The target was a Csu type fimbrial protein from Alcanivorax.

Target sequence: MKKLLTASAMTAALFGAPLASHAATETETFDVLLTLLASCTIDQATDMDFGDETEADVNAGGITSTSTISVTCSNGTAYDIGLSGTNGSRNMTSPAGSSVAYELYQPDNTTAWESGAPAVEVSEVGNSAQQDFTVNGLIPAQTATIAAGDNIDGDTGIDLSDTVTVTVTF

Starting minibinder sequence: VKKYKPLNLLMQTPGGEVRIKINVNKDGTEADVISKAKDKKKLKEAIKQLKKDNPDYKEVFEELEKKDLDVDAEVKIKLPPLQ

Predicted structure:
């Protein structure tokens, strides 16, 4: 009985007590969480004004103007700038239906500025400061459409306009 | 079959600004939409044109058209799968 008790005492000591002398301690954790989001603003999008032009000037074409798009995005935020419409389908119009076609180009003044594809959008990376982008406008050689309800012979001429939406995607 | 991706759209019009945040999760895709009017009449006109020009987001602009644009409007919309 003493030899079996000695083996059982050693086994019982292994099961019965932590020889590591632990103090019982309960611990819990909680997370401290933040989601930091990218941000962009359009600081400005200026009007493009081709000014006063005659039918003869529009027939000759090559009339240019510019406007400025200004964007501020958080540092490291990739973004794209698209403009509504498509060259070949952009028209300034009057309420009576007179029209003059126009085109928009990226800052390089050669690449169309449109939307829906990377090839026709401007791409940049934000730096937490305002970034400026020139919009290059062109009236190509054409015959203007003059609606029956408009009078080009008046002192006021015919006011033509179009609205372009600027879309920043980030 | 196309799917939405998580992204932000910031649209500037003469009538005001529209922001669309696309959230993609297990339960589907949601759009959080905020509009800020500068000119209520011009913004209503712009929203009609934006709906026409952006058929993938048609439901967003339809819900926005229902809002009173005298104040900043906010909508949350569950989007259907893209076609």
């Amino acid at each position: 009985m003493k030899k079996l008790l000695t083996a059982s005492a050693m086994t019982a000591a292994l099961f019965g007590a932590p020889l590591a002398s632990h103090a019982a301690t309960e611990t819990e954790t909680f997370d401290v969480l933040l989601t930091l989001l990218a941000s962009c603003t359009i600081d400005q999008a200026t009007d493009m004004d081709f000014g006063d032009e005659t039918e003869a000037d529009v027939n000759a074409g090559g009339i240019t103007s510019t406007s400025t798009i200004s964007v501020t995005c958080s540092n490291g935020t990739a973004y794209d700038i698209g403009l509504s419409g498509t060259n070949g389908s952009r028209n300034m119009t009057s309420p009576a239906g007179s029209s003059v076609a126009y085109e928009l180009y990226q800052p390089d003044n050669t690449t169309a500025w449109e939307s829906g594809a990377p090839a026709v959008e401007v791409s940049e990376v934000g730096n937490s400061a305002q970034q400026d982008f020139t919009v290059n406008g062109l009236i190509p050689a054409q015959t203007a459409t003059i609606a029956a309800g408009d009078n080009i012979d008046g002192d006021t001429g015919i006011d033509l306009s179009d609205t372009v939406t600027v879309t920043v995607t980030f | 079959v196309k799917k939405y991706k998580p992204l932000n759209l910031l649209m500037q019009t003469p009538g005001g600004e529209v922001r669309i945040k696309i959230n993609v999760n297990k339960d589907g895709t949601e759009a959080d939409v905020i509009s800020k009017a500068k000119d209520k009449k011009k913004l209503k006109e712009a929203i009609k044109q934006l709906k026409k020009d952006n058929p993938d987001y048609k439901e967003v602009f339809e819900e926005l058209e229902k809002k009173d644009l005298d104040v900043d409007a906010e909508v949350k919309i569950k989007l259907p799968p893209l076609q």

Nothing was measured in a laboratory: every structure and every outcome was a computed prediction.

## Variant 1: N8V+M11V+P14Y

For the N8V+M11V+P14Y variant, the predicted strength of binding shrank sharply. In the starting design, which was the initial template, N8 of the first strand lay against target F170 and shared a backbone hydrogen bond with it. M11 rested on target T167, and the loop residue P14 on target T163. The variant could not be placed reliably on the target, and no single mutation could be blamed.

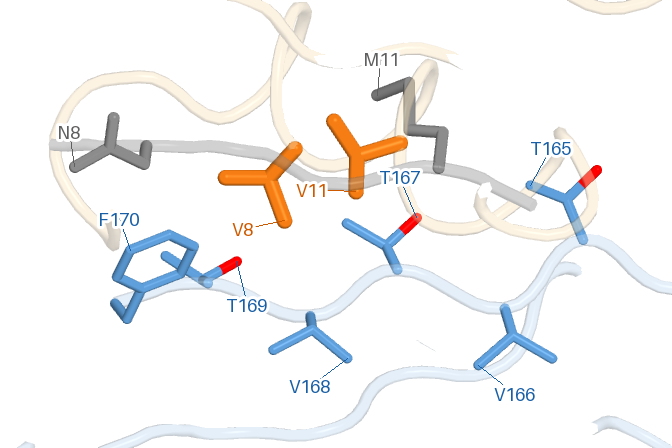
N8V and M11V are overlaid on the template's pose near target T167 and F170, with old side chains gray, new ones orange and target residues blue. Dashes in these pictures mark polar contacts in a single prediction; the description keeps to bonds found in a majority of the models.

## Variant 2: L7V+N8Y+R19M

Through L7V+N8Y+R19M, the binder's predicted affinity fell steeply. L7 had only grazed target T169 and F170, while R19, on the second strand, had donated a hydrogen bond to the backbone of target C40. Methionine could not replace that donor, and tyrosine added bulk at position 8, but without a dependable model of the complex the cause stayed open.

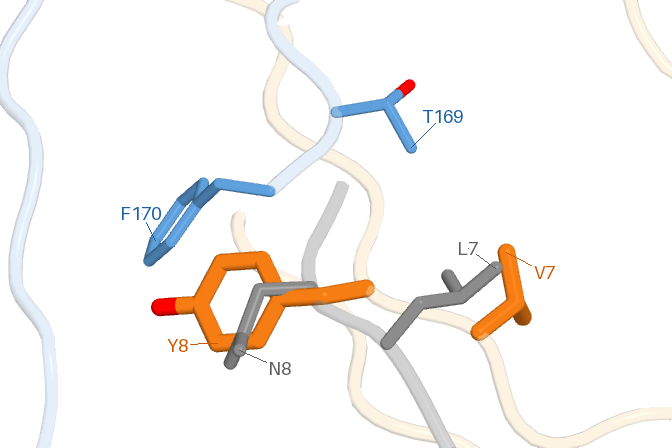
L7V and N8Y are overlaid on the template's pose beside target T169 and F170.

## Variant 3: L7H+T13Y+K21F

With L7H+T13Y+K21F, the modelled hold on the target loosened greatly. T13 had sat against target T165, whereas L7 and the second-strand K21 had been marginal, the latter just reaching target L37. A large ring in place of the compact threonine may have crowded the interface, although no trustworthy pose emerged to support this.

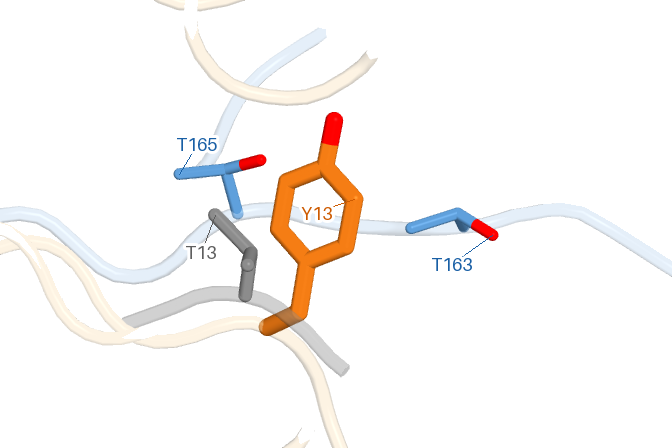
T13Y is shown with target T163 and T165.

## Variant 4: N8L+R19F

For the N8L+R19F variant, the computed strength of binding dropped far below the template's. Both mutations put hydrophobic groups in place of polar ones, at the binder's contacts with target F170 and C40. Leucine is close to asparagine in size, so bulk at position 8 was an unlikely explanation here, but the binder's placement was too uncertain to say more.

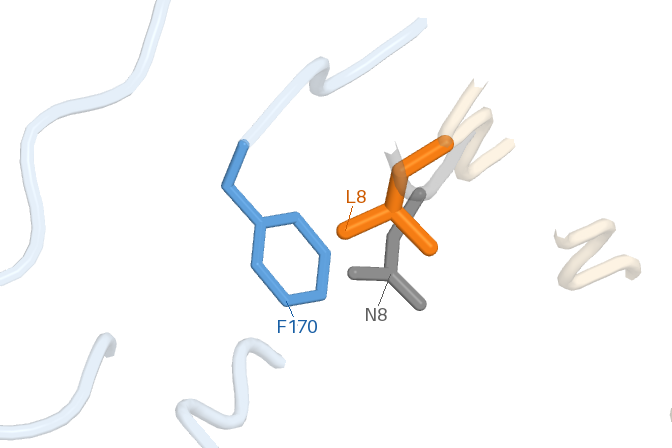
N8L is overlaid on the template's pose next to target F170.

## Variant 5: N8T+L10N+R19L

The mutations N8T+L10N+R19L lowered the predicted affinity severely. L10 had nestled against target C40, T41 and I42 while its backbone hydrogen-bonded to target V168. Asparagine offered less nonpolar surface to that patch, a plausible cost. However, the residues facing target F170 and C40 from positions 8 and 19 changed too, and no clear binding mode resulted.

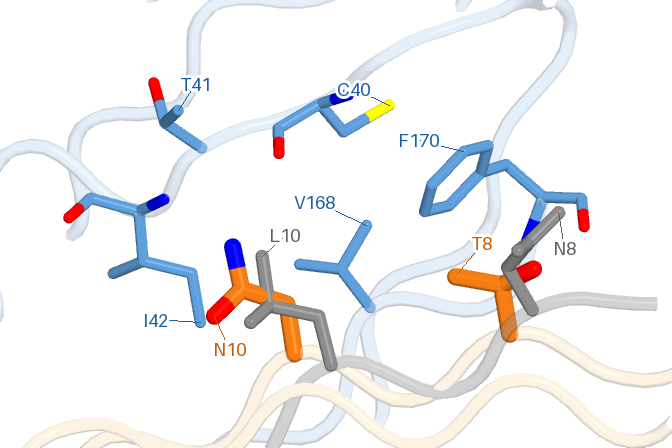
N8T and L10N are overlaid on the template's pose among target C40, I42, V168 and F170.

## Variant 6: L9V+M11Y

With L9V+M11Y, the predicted hold loosened considerably. L9 had lain against target T169, but the shorter valine only brushed T167 through T169. Y11 kept methionine's contact with target T167 and extended to T165, which L50 of the binder's first helix no longer leaned on. The ring may have displaced the helix, so a new contact was not necessarily a net gain.

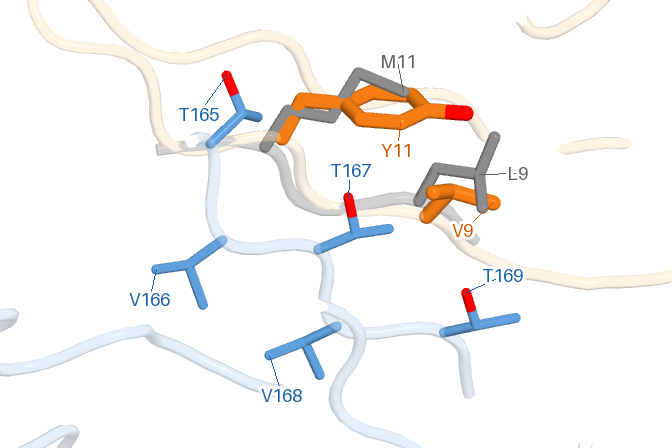
L9V and M11Y are shown along target residues T165 to T169.

## Variant 7: L7R+R19L+L50I

For the L7R+R19L+L50I variant, the predicted strength of binding grew. Where L7 had hardly reached the target, R7 lay against T169 and F170, formed a salt bridge with D80 and hydrogen-bonded to the F170 backbone. Arginine suited such a site, with an aliphatic stem for packing and a charged, hydrogen-donating tip.

L19 gave up the bond to target C40 and settled against F170, I50 kept the contact with target T165, and binder D53 gained a hydrogen bond to the backbone of target G85. Credit could not be divided among the mutations, but the R19 hydrogen bond was evidently dispensable in this combination. The variant became the template.

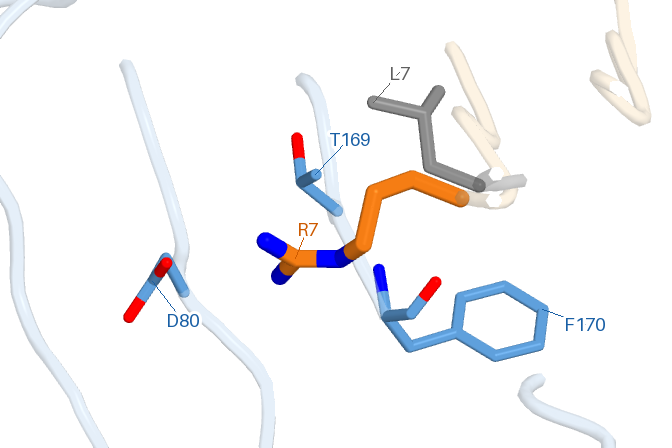
L7R is shown with target D80, T169 and F170.

## Variant 8: N54Q+Y57Q

Through N54Q+Y57Q, the computed affinity rose. Both positions lay in a binder loop at the fringe of the interface. N54 had skimmed target S115, G116 and E121, and Q54 skimmed S115, G116 and T167. Y57 had just reached target T169, while Q57 made no lasting contact, and binder L9 shifted from T169 to T167. These small changes did not explain the gain.

Both glutamines were carried into the new template. In its model, R7 still lay against target T169, but the salt bridge to D80 and the packing of L19 on F170 were no longer among the firm contacts.

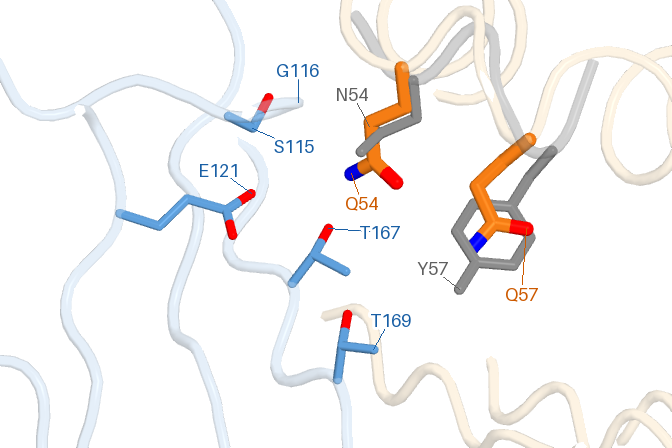
N54Q and Y57Q are shown with target S115, G116, E121, T167 and T169.

## Variant 9: R7L+Q12N

With R7L+Q12N, the expected hold on the target loosened drastically. L7 still rested on target T169. N12, one methylene shorter than glutamine, preserved the backbone hydrogen bond to target V166 but lost the packing on I42. Binder L10 also left target C40, and T13 and I50 left T165. New contacts from binder M11 to target T165 and from D53 to S115 did not compensate. Reach at position 12 may have mattered, though the arginine was removed at the same time.

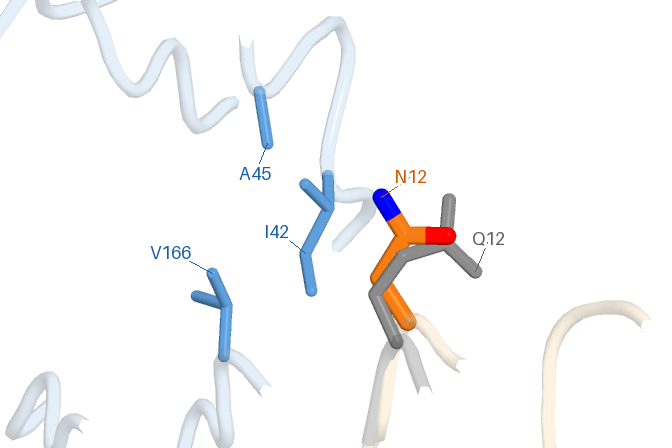
Q12N is shown with target I42, A45 and V166.

## Variant 10: R7E+D53N

For the R7E+D53N variant, the modelled strength of binding shrank greatly. E7 kept the contact with target T169 but reversed the charge near target D80, possibly causing repulsion. In the binder's helix, D53 had lain against target S84 and hydrogen-bonded to the G85 backbone, whereas the neutral N53 only hovered at the edge of those loop residues and their neighbours.

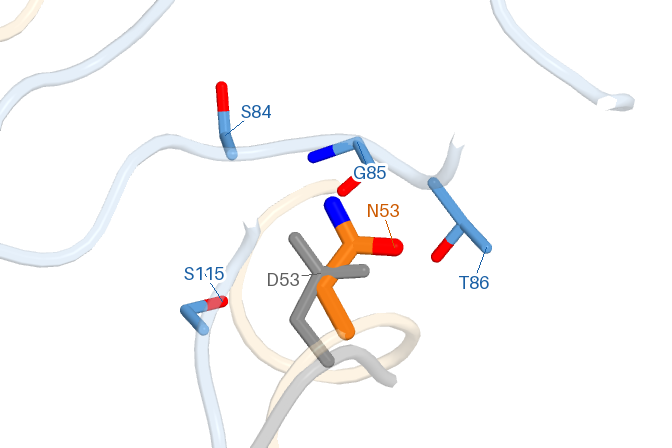
D53N is shown with target S84, G85, T86 and S115.

## Variant 11: R7K+L10E+P14A

The mutations R7K+L10E+P14A brought a large fall in predicted affinity. K7 stayed on target T169. E10 kept its contacts with target T41, I42 and V168 and added a hydrogen bond to the I42 backbone, but lost C40. A14 only grazed target T163, on which proline had rested. Binder L9 regained target T169, while T13 lost T165 and D53 lost its bond to G85. Placing a carboxylate against a largely nonpolar patch probably cost more than the new hydrogen bond returned.

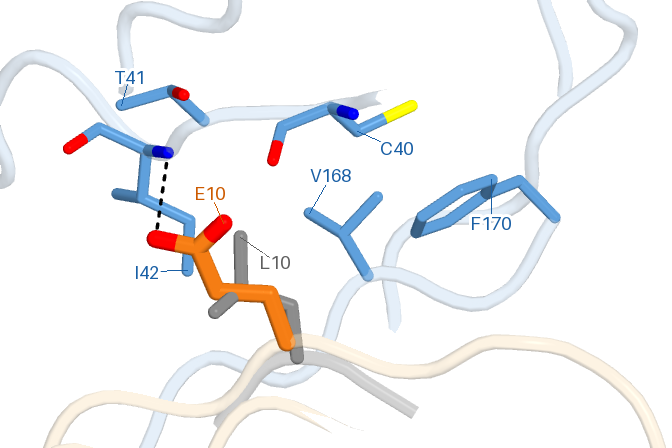
L10E is shown among target C40, T41, I42, V168 and F170.

## Variant 12: N8Q+D53N

With N8Q+D53N, the predicted hold loosened. Q8 reproduced asparagine's packing and backbone hydrogen bond with target F170, and N53 lay against target S84 and G85 with the bond to G85 intact. The contacts thus gave no reason for the decline. It was milder than that of R7E+D53N, which suggested that D53N alone did not account for the earlier, larger loss.

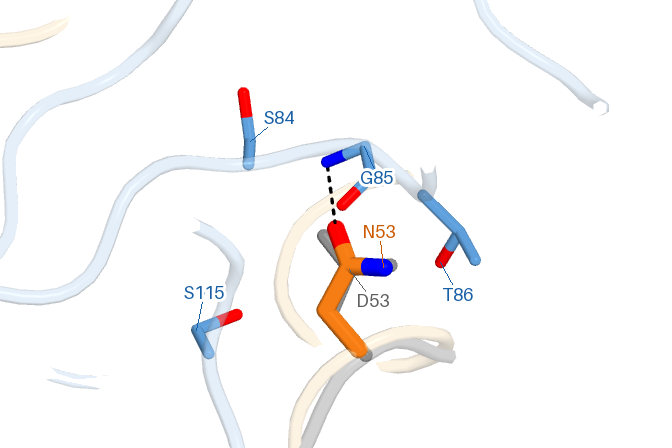
D53N is shown beside target S84, G85, T86 and S115.

## Variant 13: L10W+Q12I+Q54S

For the L10W+Q12I+Q54S variant, the computed strength of binding shrank dramatically. L10 and Q12 had both lain against target I42, while Q54 had been peripheral. A bulky indole beside a β-branched isoleucine may have fitted that surface poorly, but the complex could not be modelled with confidence. Added hydrophobicity was no guarantee of a better fit.

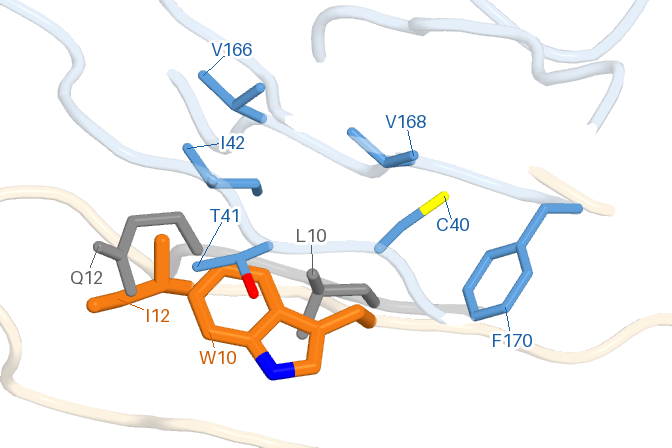
L10W and Q12I are shown with target C40, I42, V166 and V168.

## Variant 14: N8G+L9G+L10K

Through N8G+L9G+L10K, the predicted affinity fell a long way, and no credible pose remained. The glycines removed side chains that had rested on target F170 and T167, and probably made the binder's first strand too flexible to pair well. Lysine also brought a charge to the position facing target C40 and I42.

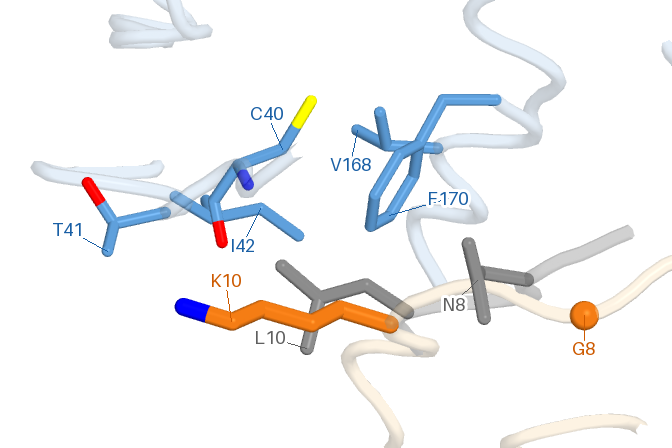
N8G and L10K are overlaid on the template's pose near target C40, I42, V168 and F170.

## Variant 15: R7K+L10E

With R7K+L10E, the modelled hold loosened sharply. K7 made only glancing contact with target D80, T169 and F170, and E10 again gained a hydrogen bond to the target I42 backbone while losing C40. Binder L9, M11 and P14 picked up contacts with target T169, T165 and V164, respectively, but the helix lost its contacts from I50 to T165 and from D53 to G85. P14A had therefore not been needed for the large drop in variant 11, although R7K and L10E remained unseparated.

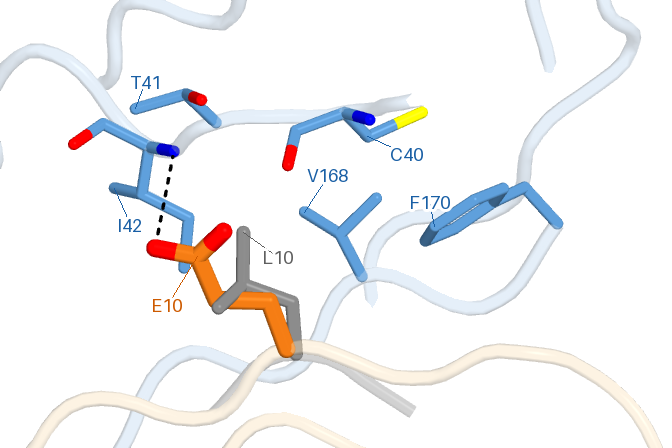
L10E is shown with target C40, T41, I42, V168 and F170.

## Variant 16: L9D+L10M

For the L9D+L10M variant, the predicted strength of binding shrank substantially. D9 stayed on target T167 and hydrogen-bonded to T169, as did binder R7. M10 retained target I42 and the backbone bond to V168 but lost C40 and T41. Unbranched methionine apparently covered the patch less well than leucine, and desolvating the aspartate may have added a penalty.

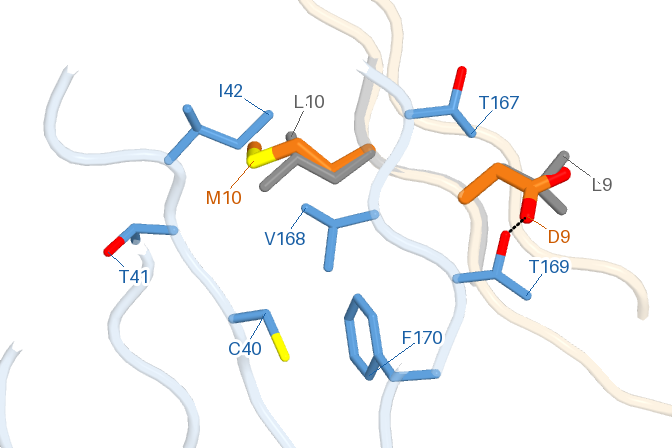
L9D and L10M are shown with target C40, T41, I42 and T167 to F170.

## What the predictions favored

The best design was variant 8, which carried L7R+R19L+L50I+N54Q+Y57Q. It had a confidently modelled interface and was predicted to bind far better than the starting design.

Final sequence: VKKYKPRNLLMQTPGGEVLIKINVNKDGTEADVISKAKDKKKLKEAIKQIKKDQPDQKEVFEELEKKDLDVDAEVKIKLPPLQ

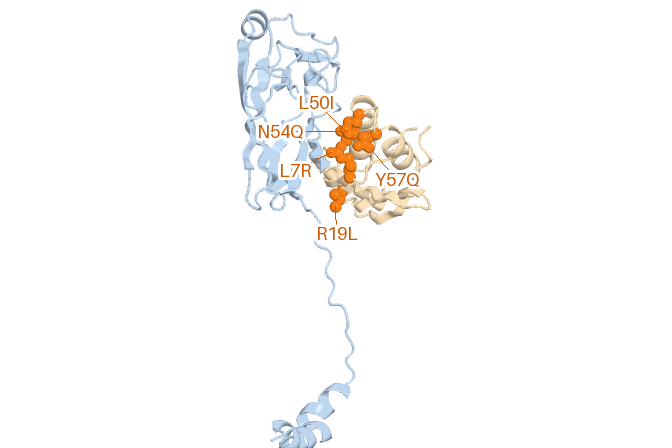
The whole final complex is shown with the target pale blue, the binder pale orange and the side chains that differ from the start as orange spheres.

The predictions favored a binder strand paired with the target's last strand, through backbone hydrogen bonds from N8, L10 and Q12 to target F170, V168 and V166. On that strand they favored asparagine at position 8, leucine at 10 to cover target C40, T41 and I42, and a side chain with glutamine's reach at 12. L9, M11, T13 and P14 supplied moderately sized, uncharged side chains against target T167, T165 and T163.

Around this core, the favored design had arginine at position 7 against target T169, an aliphatic helix residue at 50 against T165, and aspartate at 53 beside S84 and G85. Leucine at 19 and glutamines at 54 and 57 accompanied the gains without firm contacts in the final model.

The predictions argued against large rings, glycines or new charges within positions 8 to 14, and against trading the packing of L10 for extra hydrogen bonds. Every variant that altered that segment was predicted to bind less well, although mutations always came in groups, so each individual preference remained an inference.